Mutating a minibinder against a DUF3224 domain-containing protein

The target is a DUF3224 domain-containing protein from Eurotiales.

Target sequence: MALDGLNASVTSSYQMIYLPAGPDFEKDGSAVFVFTDLVESEDFEGRKGSFMTQGTGKFDATTYRVEGTFEIVPRSGKGDLGELFKEGGNGSFSSDGSNPSQVNYRFVLP

Starting binder sequence: GEVRELPLRPEVIEINIPVPDRETAARLVARFKSGRPPLLLLLDPDADFELEAEFTDDNHLRIVIRKR

Co-folded model of the target and the binder:
């Protein structure tokens, strides 16, 4: 489940603001952002297709961790995977406690 | 409904960052290359990535990170 749960290719686009603004951002290096993901898979728990997400988040330079929230956009996908999420959804993400370089999506199925 | 938890492993990441000038953009690119960017947590630690960066006329730094 955990390491095999996201058998997919993801294309992400971010708009990101480092803090503090301007030339002194290096004094903290925390950030806030908005993003979209396109998730595509040939075999996501036996399903083929795609869905899209959009969300917001933040990076905390003190703890070196990221967290945020997203929606699965209704009717944004294709194939069996798109049908699974056709009515959308909501979720969150955060740094993995055991591996802070790994981020896990957490969402509720309809 | 059922809660699911899935690791995220992007293959392509585009990042757009407003910056005041080219010097600030260059320092930020250096931070991304040093392994301390906020999005390092989204990369597969066992994969190789290429980083391309461009400072634009509208004072943004555009970074594209692609899995090899």
């Amino acid at each position: 489940m955990a390491l095999d749960g996201l058998n997919a290719s993801v294309t992400s686009s971010y708009q990101m603001i480092y803090l503090p603004a301007g030339p002194d951002f290096e004094k903290d290096g925390s950030a806030v952002f908005v993003f979209t993901d396109l998730v595509e898979s040939e075999d996501f728990e036996g399903r083929k297709g795609s869905f899209m997400t959009q969300g917001t988040g933040k990076f905390d330079a003190t703890t070196y961790r990221v967290e945020g929230t997203f929606e699965i956009v209704p009717r944004s996908g294709k194939g069996d995977l798109g049908e699974l999420f056709k009515e959308g959804g909501n979720g969150s993400f955060s740094s993995d406690g055991s591996n802070p370089s790994q981020v896990n999506y957490r969402f509720v199925l309809p | 409904g059922e809660v699911r938890e899935l690791p995220l492993r992007p293959e392509v990441i585009e990042i757009n960052i407003p910056v005041p000038d080219r010097e600030t953009a260059a320092r930020l690119v250096a931070r991304f290359k040093s392994g301390r960017p906020p999005l390092l947590l989204l990369l597969d630690p066992d994969a190789d990535f290429e980083l391309e960066a461009e400072f634009t006329d509208d004072n943004h730094l555009r970074i594209v990170i692609r899995k090899r």

Everything said here about structure and binding comes from computational prediction, not from measurement.

The binder is changed by Arg4Glu/Glu11Gln. What follows is a large predicted loss of binding relative to the template, the best design so far, which here is the starting sequence. In the template, Arg4 on the first strand forms a salt bridge with target Glu45 and lies against target Phe107 and Leu109, while the loop residue Glu11 rests on target Ser9 and pairs its backbone with target Val10. The variant cannot be placed reliably on the target. Repulsion between the new Glu4 and target Glu45 is a plausible cause, but the two mutations are not separated.

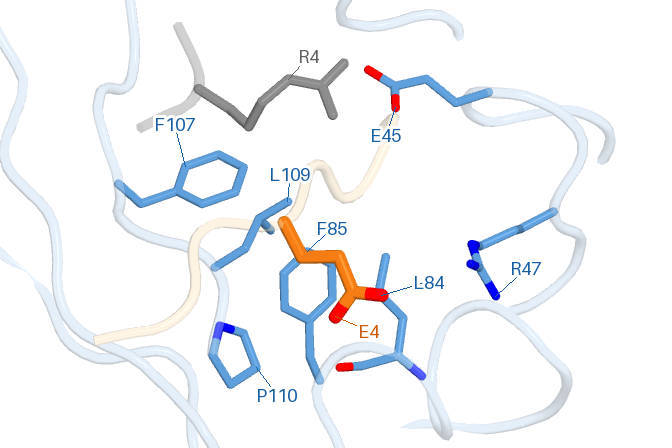
Arg4Glu is overlaid on the template's pose near target Glu45, Phe107 and Leu109, with the old side chain gray, the new one orange and target residues blue. Here and below, any dashes link polar atoms that lie close in one sampled model; only those that persist from model to model count as bonds in the text.

The Val12His/Leu41Tyr variant should bind about as well as the template, which stays unchanged. On the binder's second strand, His12 still lies against target Thr11 and keeps the backbone hydrogen bond to target Ser12, though not the one to Val10. In a binder loop, Leu41 contacts target Tyr64 and Pro100, whereas the bulkier tyrosine meets target Ser101 instead.

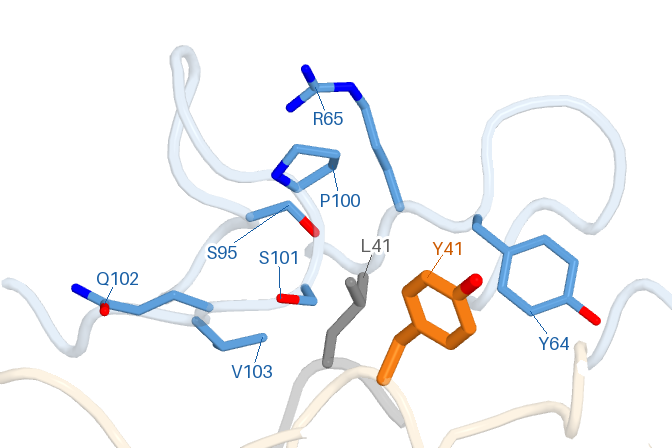
Leu41Tyr is shown with target Tyr64, Pro100 and Ser101.

Under Leu6Arg, the predicted affinity hardly moves. The binder's Leu6, in the loop after the first strand, sits among the target's Leu6, Phe44 and Phe107. Arginine gives up Phe44 but keeps the other two, presumably through its aliphatic stem, and adds a salt bridge with target Glu45. The gain and the loss may roughly cancel.

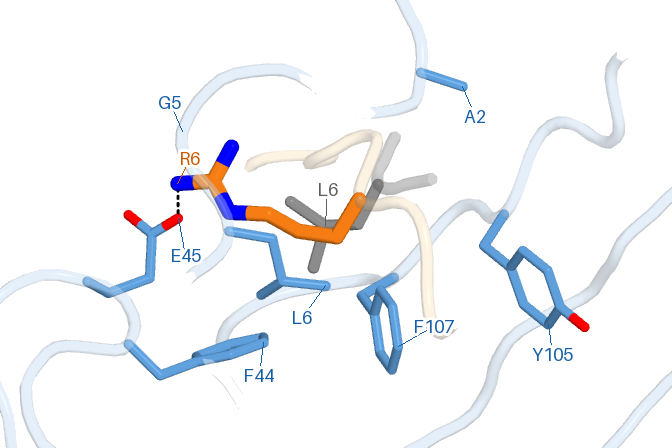
Leu6Arg is shown with target Leu6, Phe44, Glu45 and Phe107.

With Arg31Ala in place, the modelled binder appears to match the template. Arg31, on the binder's first helix, donates a hydrogen bond to the backbone of target Glu26, whereas alanine simply rests against that residue. The bond seems to be worth little, as is often true when a long, flexible side chain must be held still to make one.

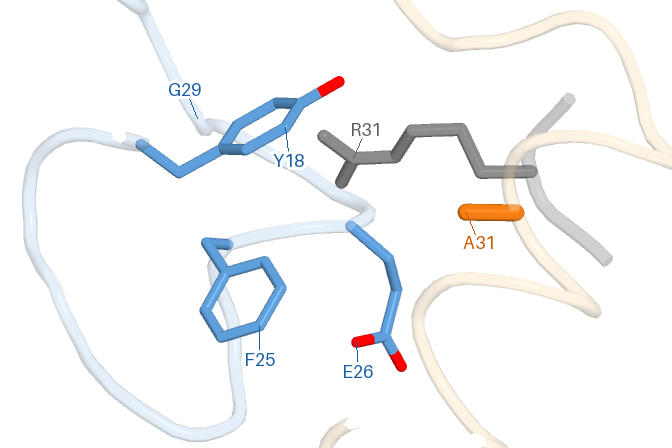
Arg31Ala is shown with target Tyr18, Phe25 and Glu26.

The next mutation is Gly1Ser, and it has no net effect on predicted binding. The binder's N-terminal glycine only grazes target Val108 and Leu109, and serine does the same. A small polar group at the fringe of the interface apparently has little to gain or disturb.

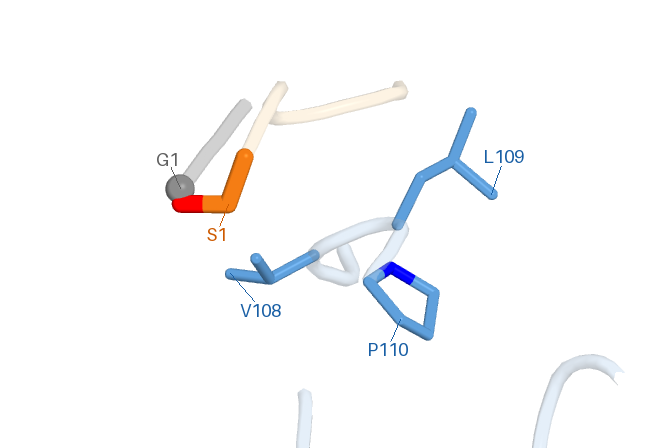
Gly1Ser is shown with target Val108, Leu109 and Pro110.

The Pro7Thr/Pro37Ile variant is expected to bind much as the template does. Both positions lie in binder loops. Pro7 rests against target Leu3, and threonine lets that contact go, only brushing target Gln102, Val103 and Asn104. Ile37 is as loosely engaged with target Tyr18 and Tyr64 as the proline it replaces. Neither ring appears essential for holding its loop in shape.

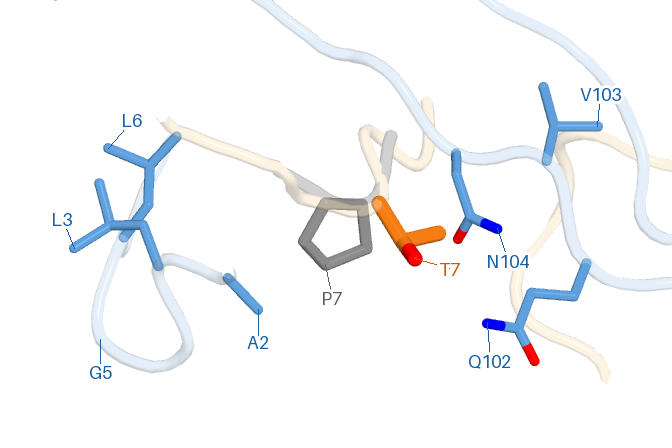
Pro7Thr is shown with target Leu3, Gln102, Val103 and Asn104.

Under Gly1Leu/Arg4Asn, the computed affinity stays about level. Leu1 now makes a nonpolar contact with target Leu109. Asn4 loses the arginine's salt bridge to target Glu45, its backbone pairing with Phe107 and its side-chain packing, and merely skims target Tyr105. The backbone bond from binder Glu2 to target Leu109 also goes. Either Leu1 compensates, or this end of the binder contributes less than its contacts suggest.

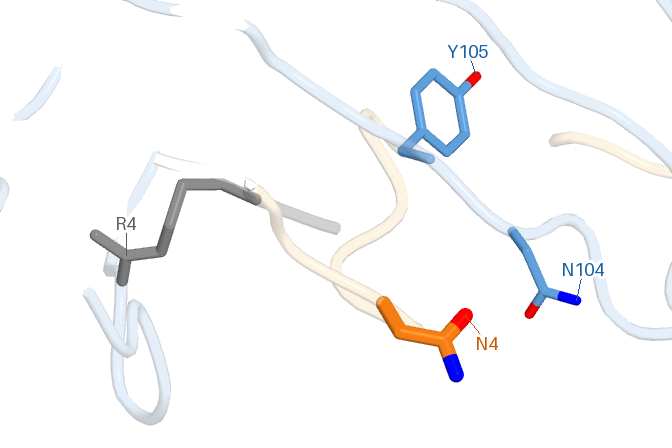
Arg4Asn is shown near target Asn104 and Tyr105, with the template overlaid on the variant's pose.

With Arg4Leu in place, the binder appears to equal the template in predicted binding. Leucine keeps the backbone pairing with target Phe107 and exchanges the salt bridge for a hydrophobic contact with target Phe44. Since this mutation stands alone, it shows that a positive charge is not required here in the model. If position 4 contributed to the loss with Arg4Glu/Glu11Gln, adding a negative charge is a likelier reason than removing a positive one.

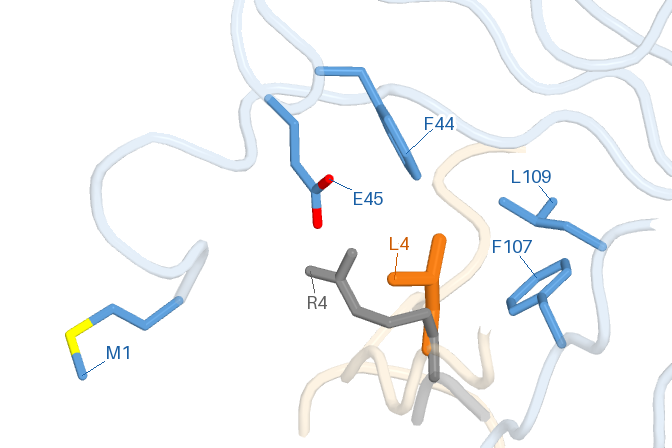
Arg4Leu is shown with target Phe44, Glu45, Phe107 and Leu109.

The binder is changed by Pro7Tyr/Leu40Ile, with no net consequence for predicted binding. Tyr7 leaves target Leu3, lays its ring against target Gln102 and Asn104, and hydrogen bonds to target Asp96. The loop residue at binder position 40 has no lasting contact with the target in either form. The tyrosine's extra contacts bring no evident benefit, perhaps because they only replace what proline supplies.

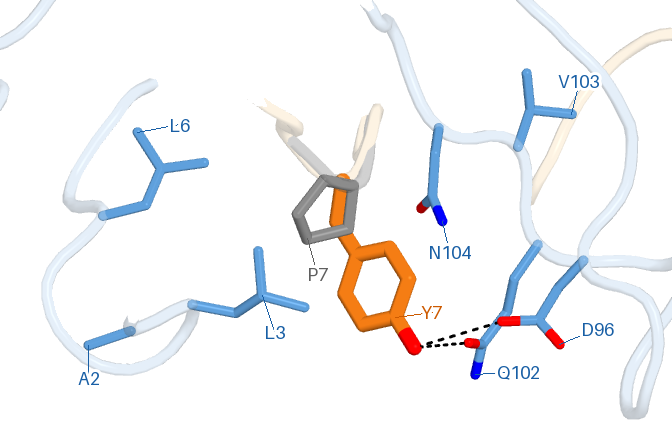
Pro7Tyr is shown with target Leu3, Asp96, Gln102 and Asn104.

The Glu14Asp variant should bind about as avidly as the template. Glu14, on the second strand, pairs its backbone with target Ser12 and Tyr14 and also hydrogen bonds to target Ser13. The shorter aspartate loses the Ser13 bond but keeps the pairing, suggesting that the main chain does most of the work at this position.

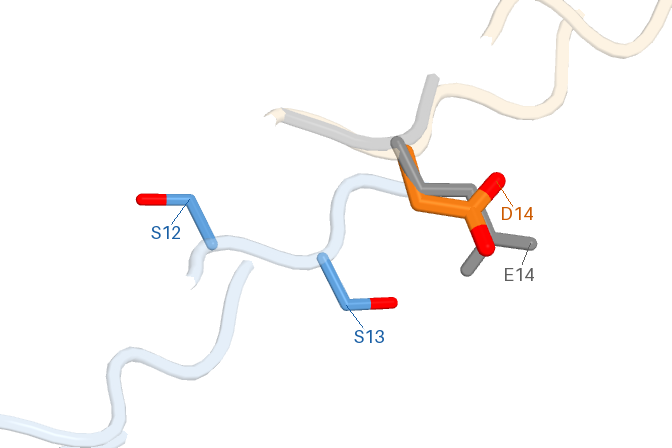
Glu14Asp is shown with target Ser12 and Ser13.

Under Pro7Ser, the predicted affinity is essentially unchanged. Serine trades the proline's contact with target Leu3 for hydrogen bonds to target Gln102 and Asn104. Small, branched and aromatic replacements have now all been accepted at position 7, as one might expect where polar groups can interact about as well with water as with the target.

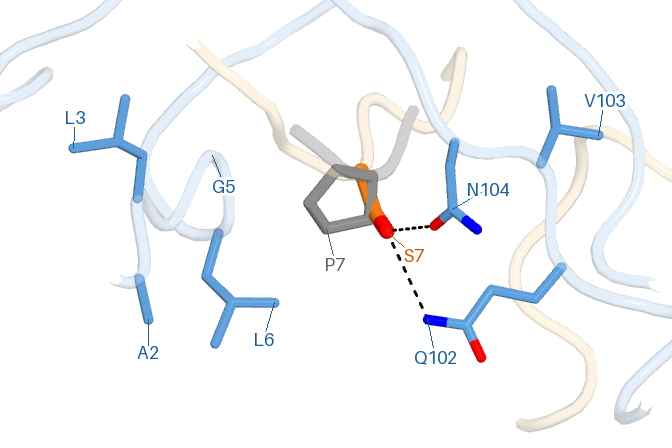
Pro7Ser is shown with target Leu3, Gln102 and Asn104.

With Arg9Gln in place, the modelled binder appears to keep pace with the template. Arg9, in the loop leading to the second strand, makes only glancing contact with target Val10 and Gln102, and glutamine makes none that persists. The arginine side chain probably offers little to lose, and the starting design remains the template.

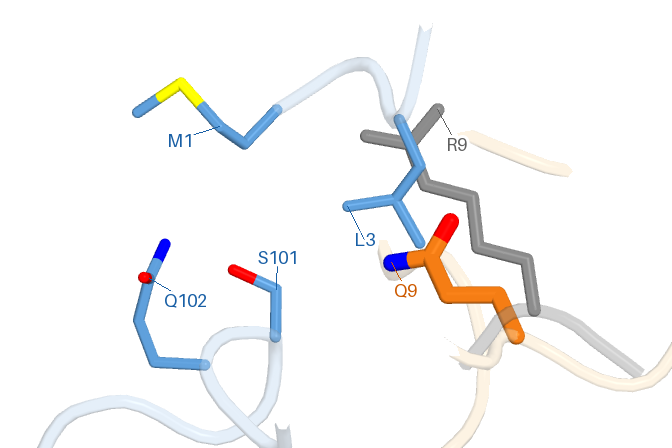
Arg9Gln is shown with target Leu3, Ser101 and Gln102.

The binder is changed by Gly1Met/Pro10Leu. What follows is a predicted impairment of binding. Met1 settles against target Val108, and Leu10 contacts target Val10 just as the proline does, so these contacts do not explain the loss. Because other substitutions at position 1 are tolerated, suspicion falls on Pro10, whose ring may help set the loop's approach to the target strand. No variant tests it alone, however.

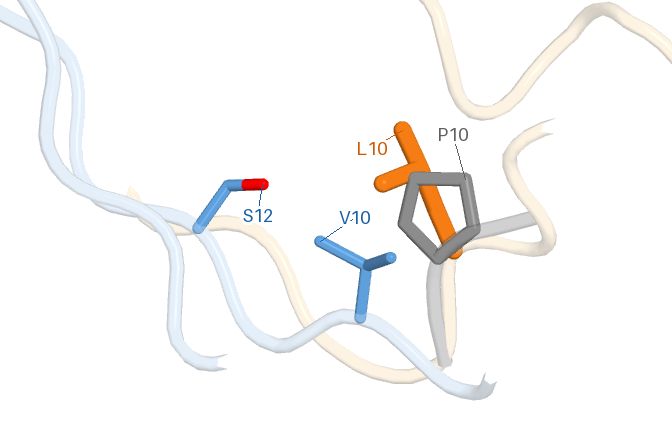
Pro10Leu is shown with target Val10 and Ser12.

The Glu11Asp variant should bind more avidly than the template. Aspartate keeps the backbone pairing with target Val10 and, in place of the glutamate's contact with target Ser9, adds a hydrogen bond to the Val10 main chain. The shorter side chain may suit this close approach and help fix the entry to the binder's second strand. Nearby, binder Leu8 shifts from target Val10 to Phe70, binder Arg9 bonds to the backbone of target Val103, and binder Ile13 gains contact with target Ser12. This variant becomes the template.

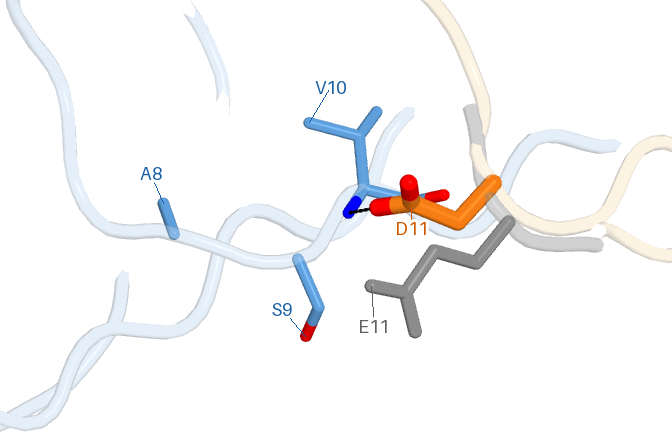
Glu11Asp is shown with target Ala8, Ser9 and Val10.

Under Pro37Ala, the predicted affinity moves upward. In the current template Pro37 has no stable contact with the target, and alanine comes only lightly against target Tyr18 and Tyr64, too little to explain the gain. Removing the ring may let the loop settle better. Isoleucine here brought no gain, though alongside Pro7Thr and on the earlier template, so small size may also matter. Ala37 joins Asp11 in the template.

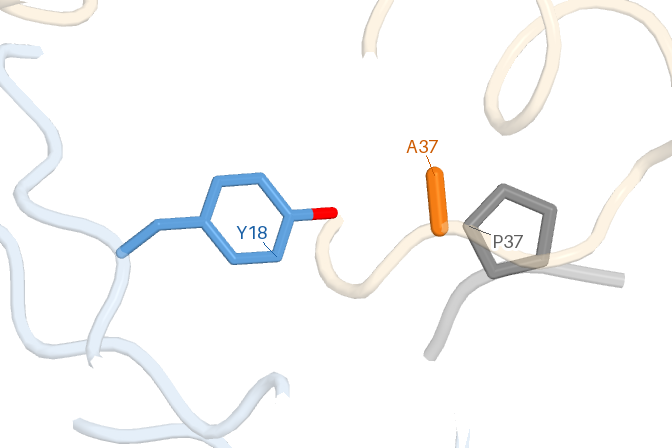
Pro37Ala is shown with target Tyr18.

With Glu5Leu/Arg31Tyr in place, the modelled binder appears to fall far short of the template. Glu5, just past the first strand, is only loosely associated with target Asp4, Tyr105 and Arg106, and Leu5 finds no consistent partner. Arg31 lies against target Glu26, but Tyr31 turns up on another patch, against target Gln54, Val73 and Pro74 and hydrogen bonded to Glu71. The binder has taken a different pose, so these contacts replace the old arrangement and do not add to it. Either mutation could be responsible, and neither is kept.

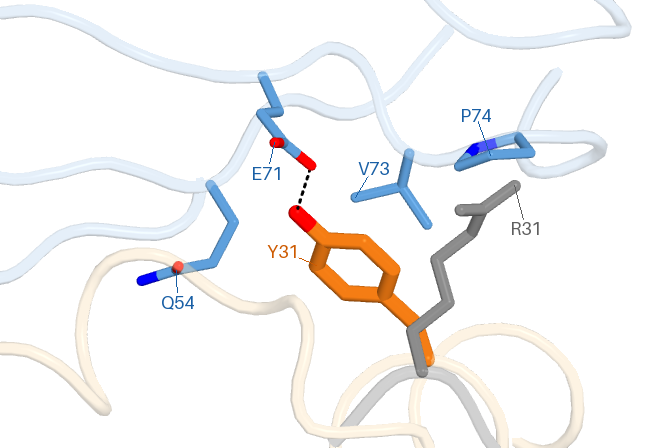
Arg31Tyr is shown with target Gln54, Glu71, Val73 and Pro74, with the template overlaid on the variant's pose.

The binder is changed by Glu5Asp, and predicted binding is neither enhanced nor impaired. Like glutamate, aspartate stays at the margin of target Tyr105 and Arg106. Shortening the acid seems to matter little where it is so weakly engaged, and the template keeps Glu5.

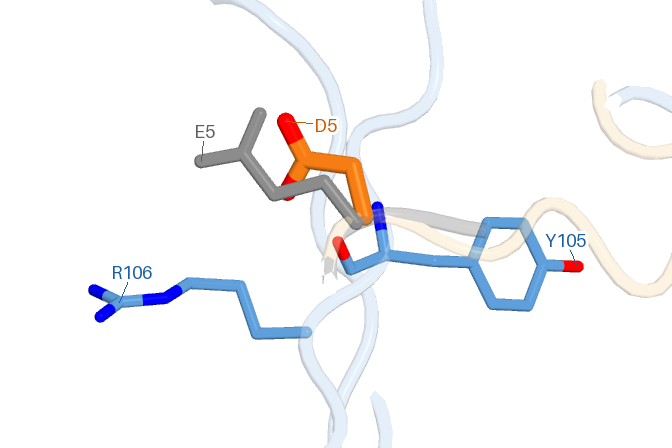
Glu5Asp is shown with target Tyr105 and Arg106.

The Glu5Asn/Leu41Val variant is expected to bind more avidly than the template. Asn5 remains peripheral to target Tyr105 and Arg106, and the larger change is at binder position 41. In this template Leu41 lies against target Phe59, Tyr64 and Val66. Valine keeps Val66 and shifts toward target Ser95, Pro100, Ser101 and Val103, even as binder Leu6 and Arg9 lose hydrogen bonds to the target backbone. A compact side chain may nestle here better than leucine or tyrosine, but the credit cannot be divided between the two mutations. Both are carried forward.

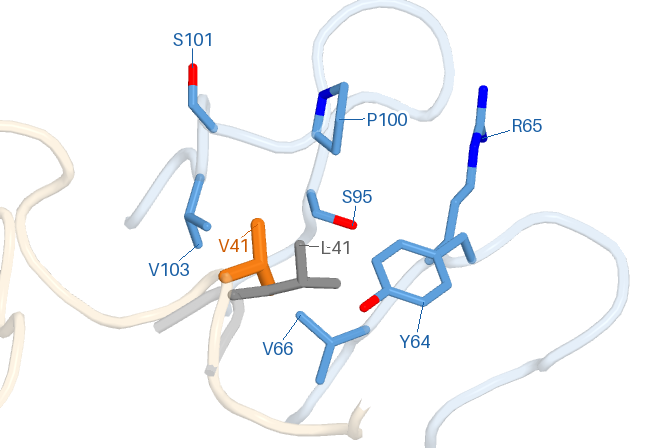
Leu41Val is shown with target Tyr64, Val66, Ser95, Pro100, Ser101 and Val103.

The best design overall carries Glu5Asn/Glu11Asp/Pro37Ala/Leu41Val. It is predicted to bind far better than the starting design, and its interface is modelled with confidence.

Final binder sequence: GEVRNLPLRPDVIEINIPVPDRETAARLVARFKSGRAPLLVLLDPDADFELEAEFTDDNHLRIVIRKR

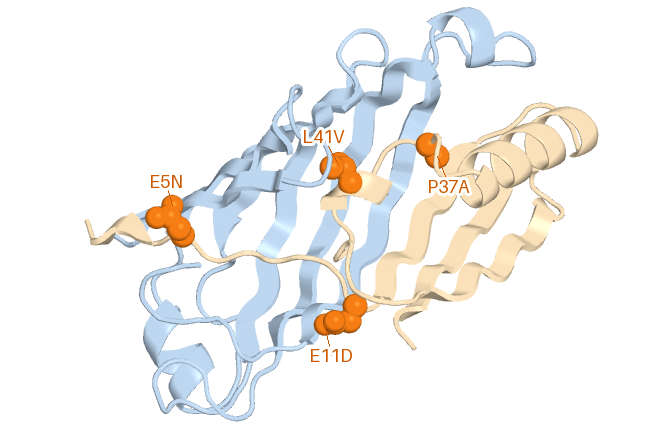
The final complex is shown with the target pale blue, the binder pale orange and the side chains that differ from the start as orange spheres.

The predictions favor a binder that pairs with this target's strands through the backbone. Binder residues 11, 12, 14 and 16 run along target Val10 to Met16, while residues 2 and 4 pair with target Leu109 and Phe107. Around that framework the interface is largely nonpolar. Binder Ile13, Ile15, Ile17, Pro38 and Leu39 cover target Tyr14, Met16 and Tyr18, with Leu8 against target Phe70 and Tyr105, Leu42 against target Phe93 and Val103, and Leu28 against target Tyr18 and Phe25. Binder Arg27 adds a salt bridge to target Glu26. None of these side chains is varied, so the case for keeping them rests on their modelled contacts.

Among the positions that are varied, the predictions favor modest side chains: aspartate at 11 to bond with the backbone of target Val10, alanine at 37, whose backbone bonds to target Tyr64 in the final model, and valine at 41 together with asparagine at 5. Positions 4 and 6 accept either arginine or leucine beside target Phe44 and Glu45, and positions 1, 7 and 9 appear forgiving. The changes to avoid are an acid at 4 with glutamine at 11, leucine at 5 with tyrosine at 31, and, at a smaller predicted cost, replacing Pro10 with leucine alongside Met1. Each of these warnings applies to the pair, since none of their mutations is tested alone.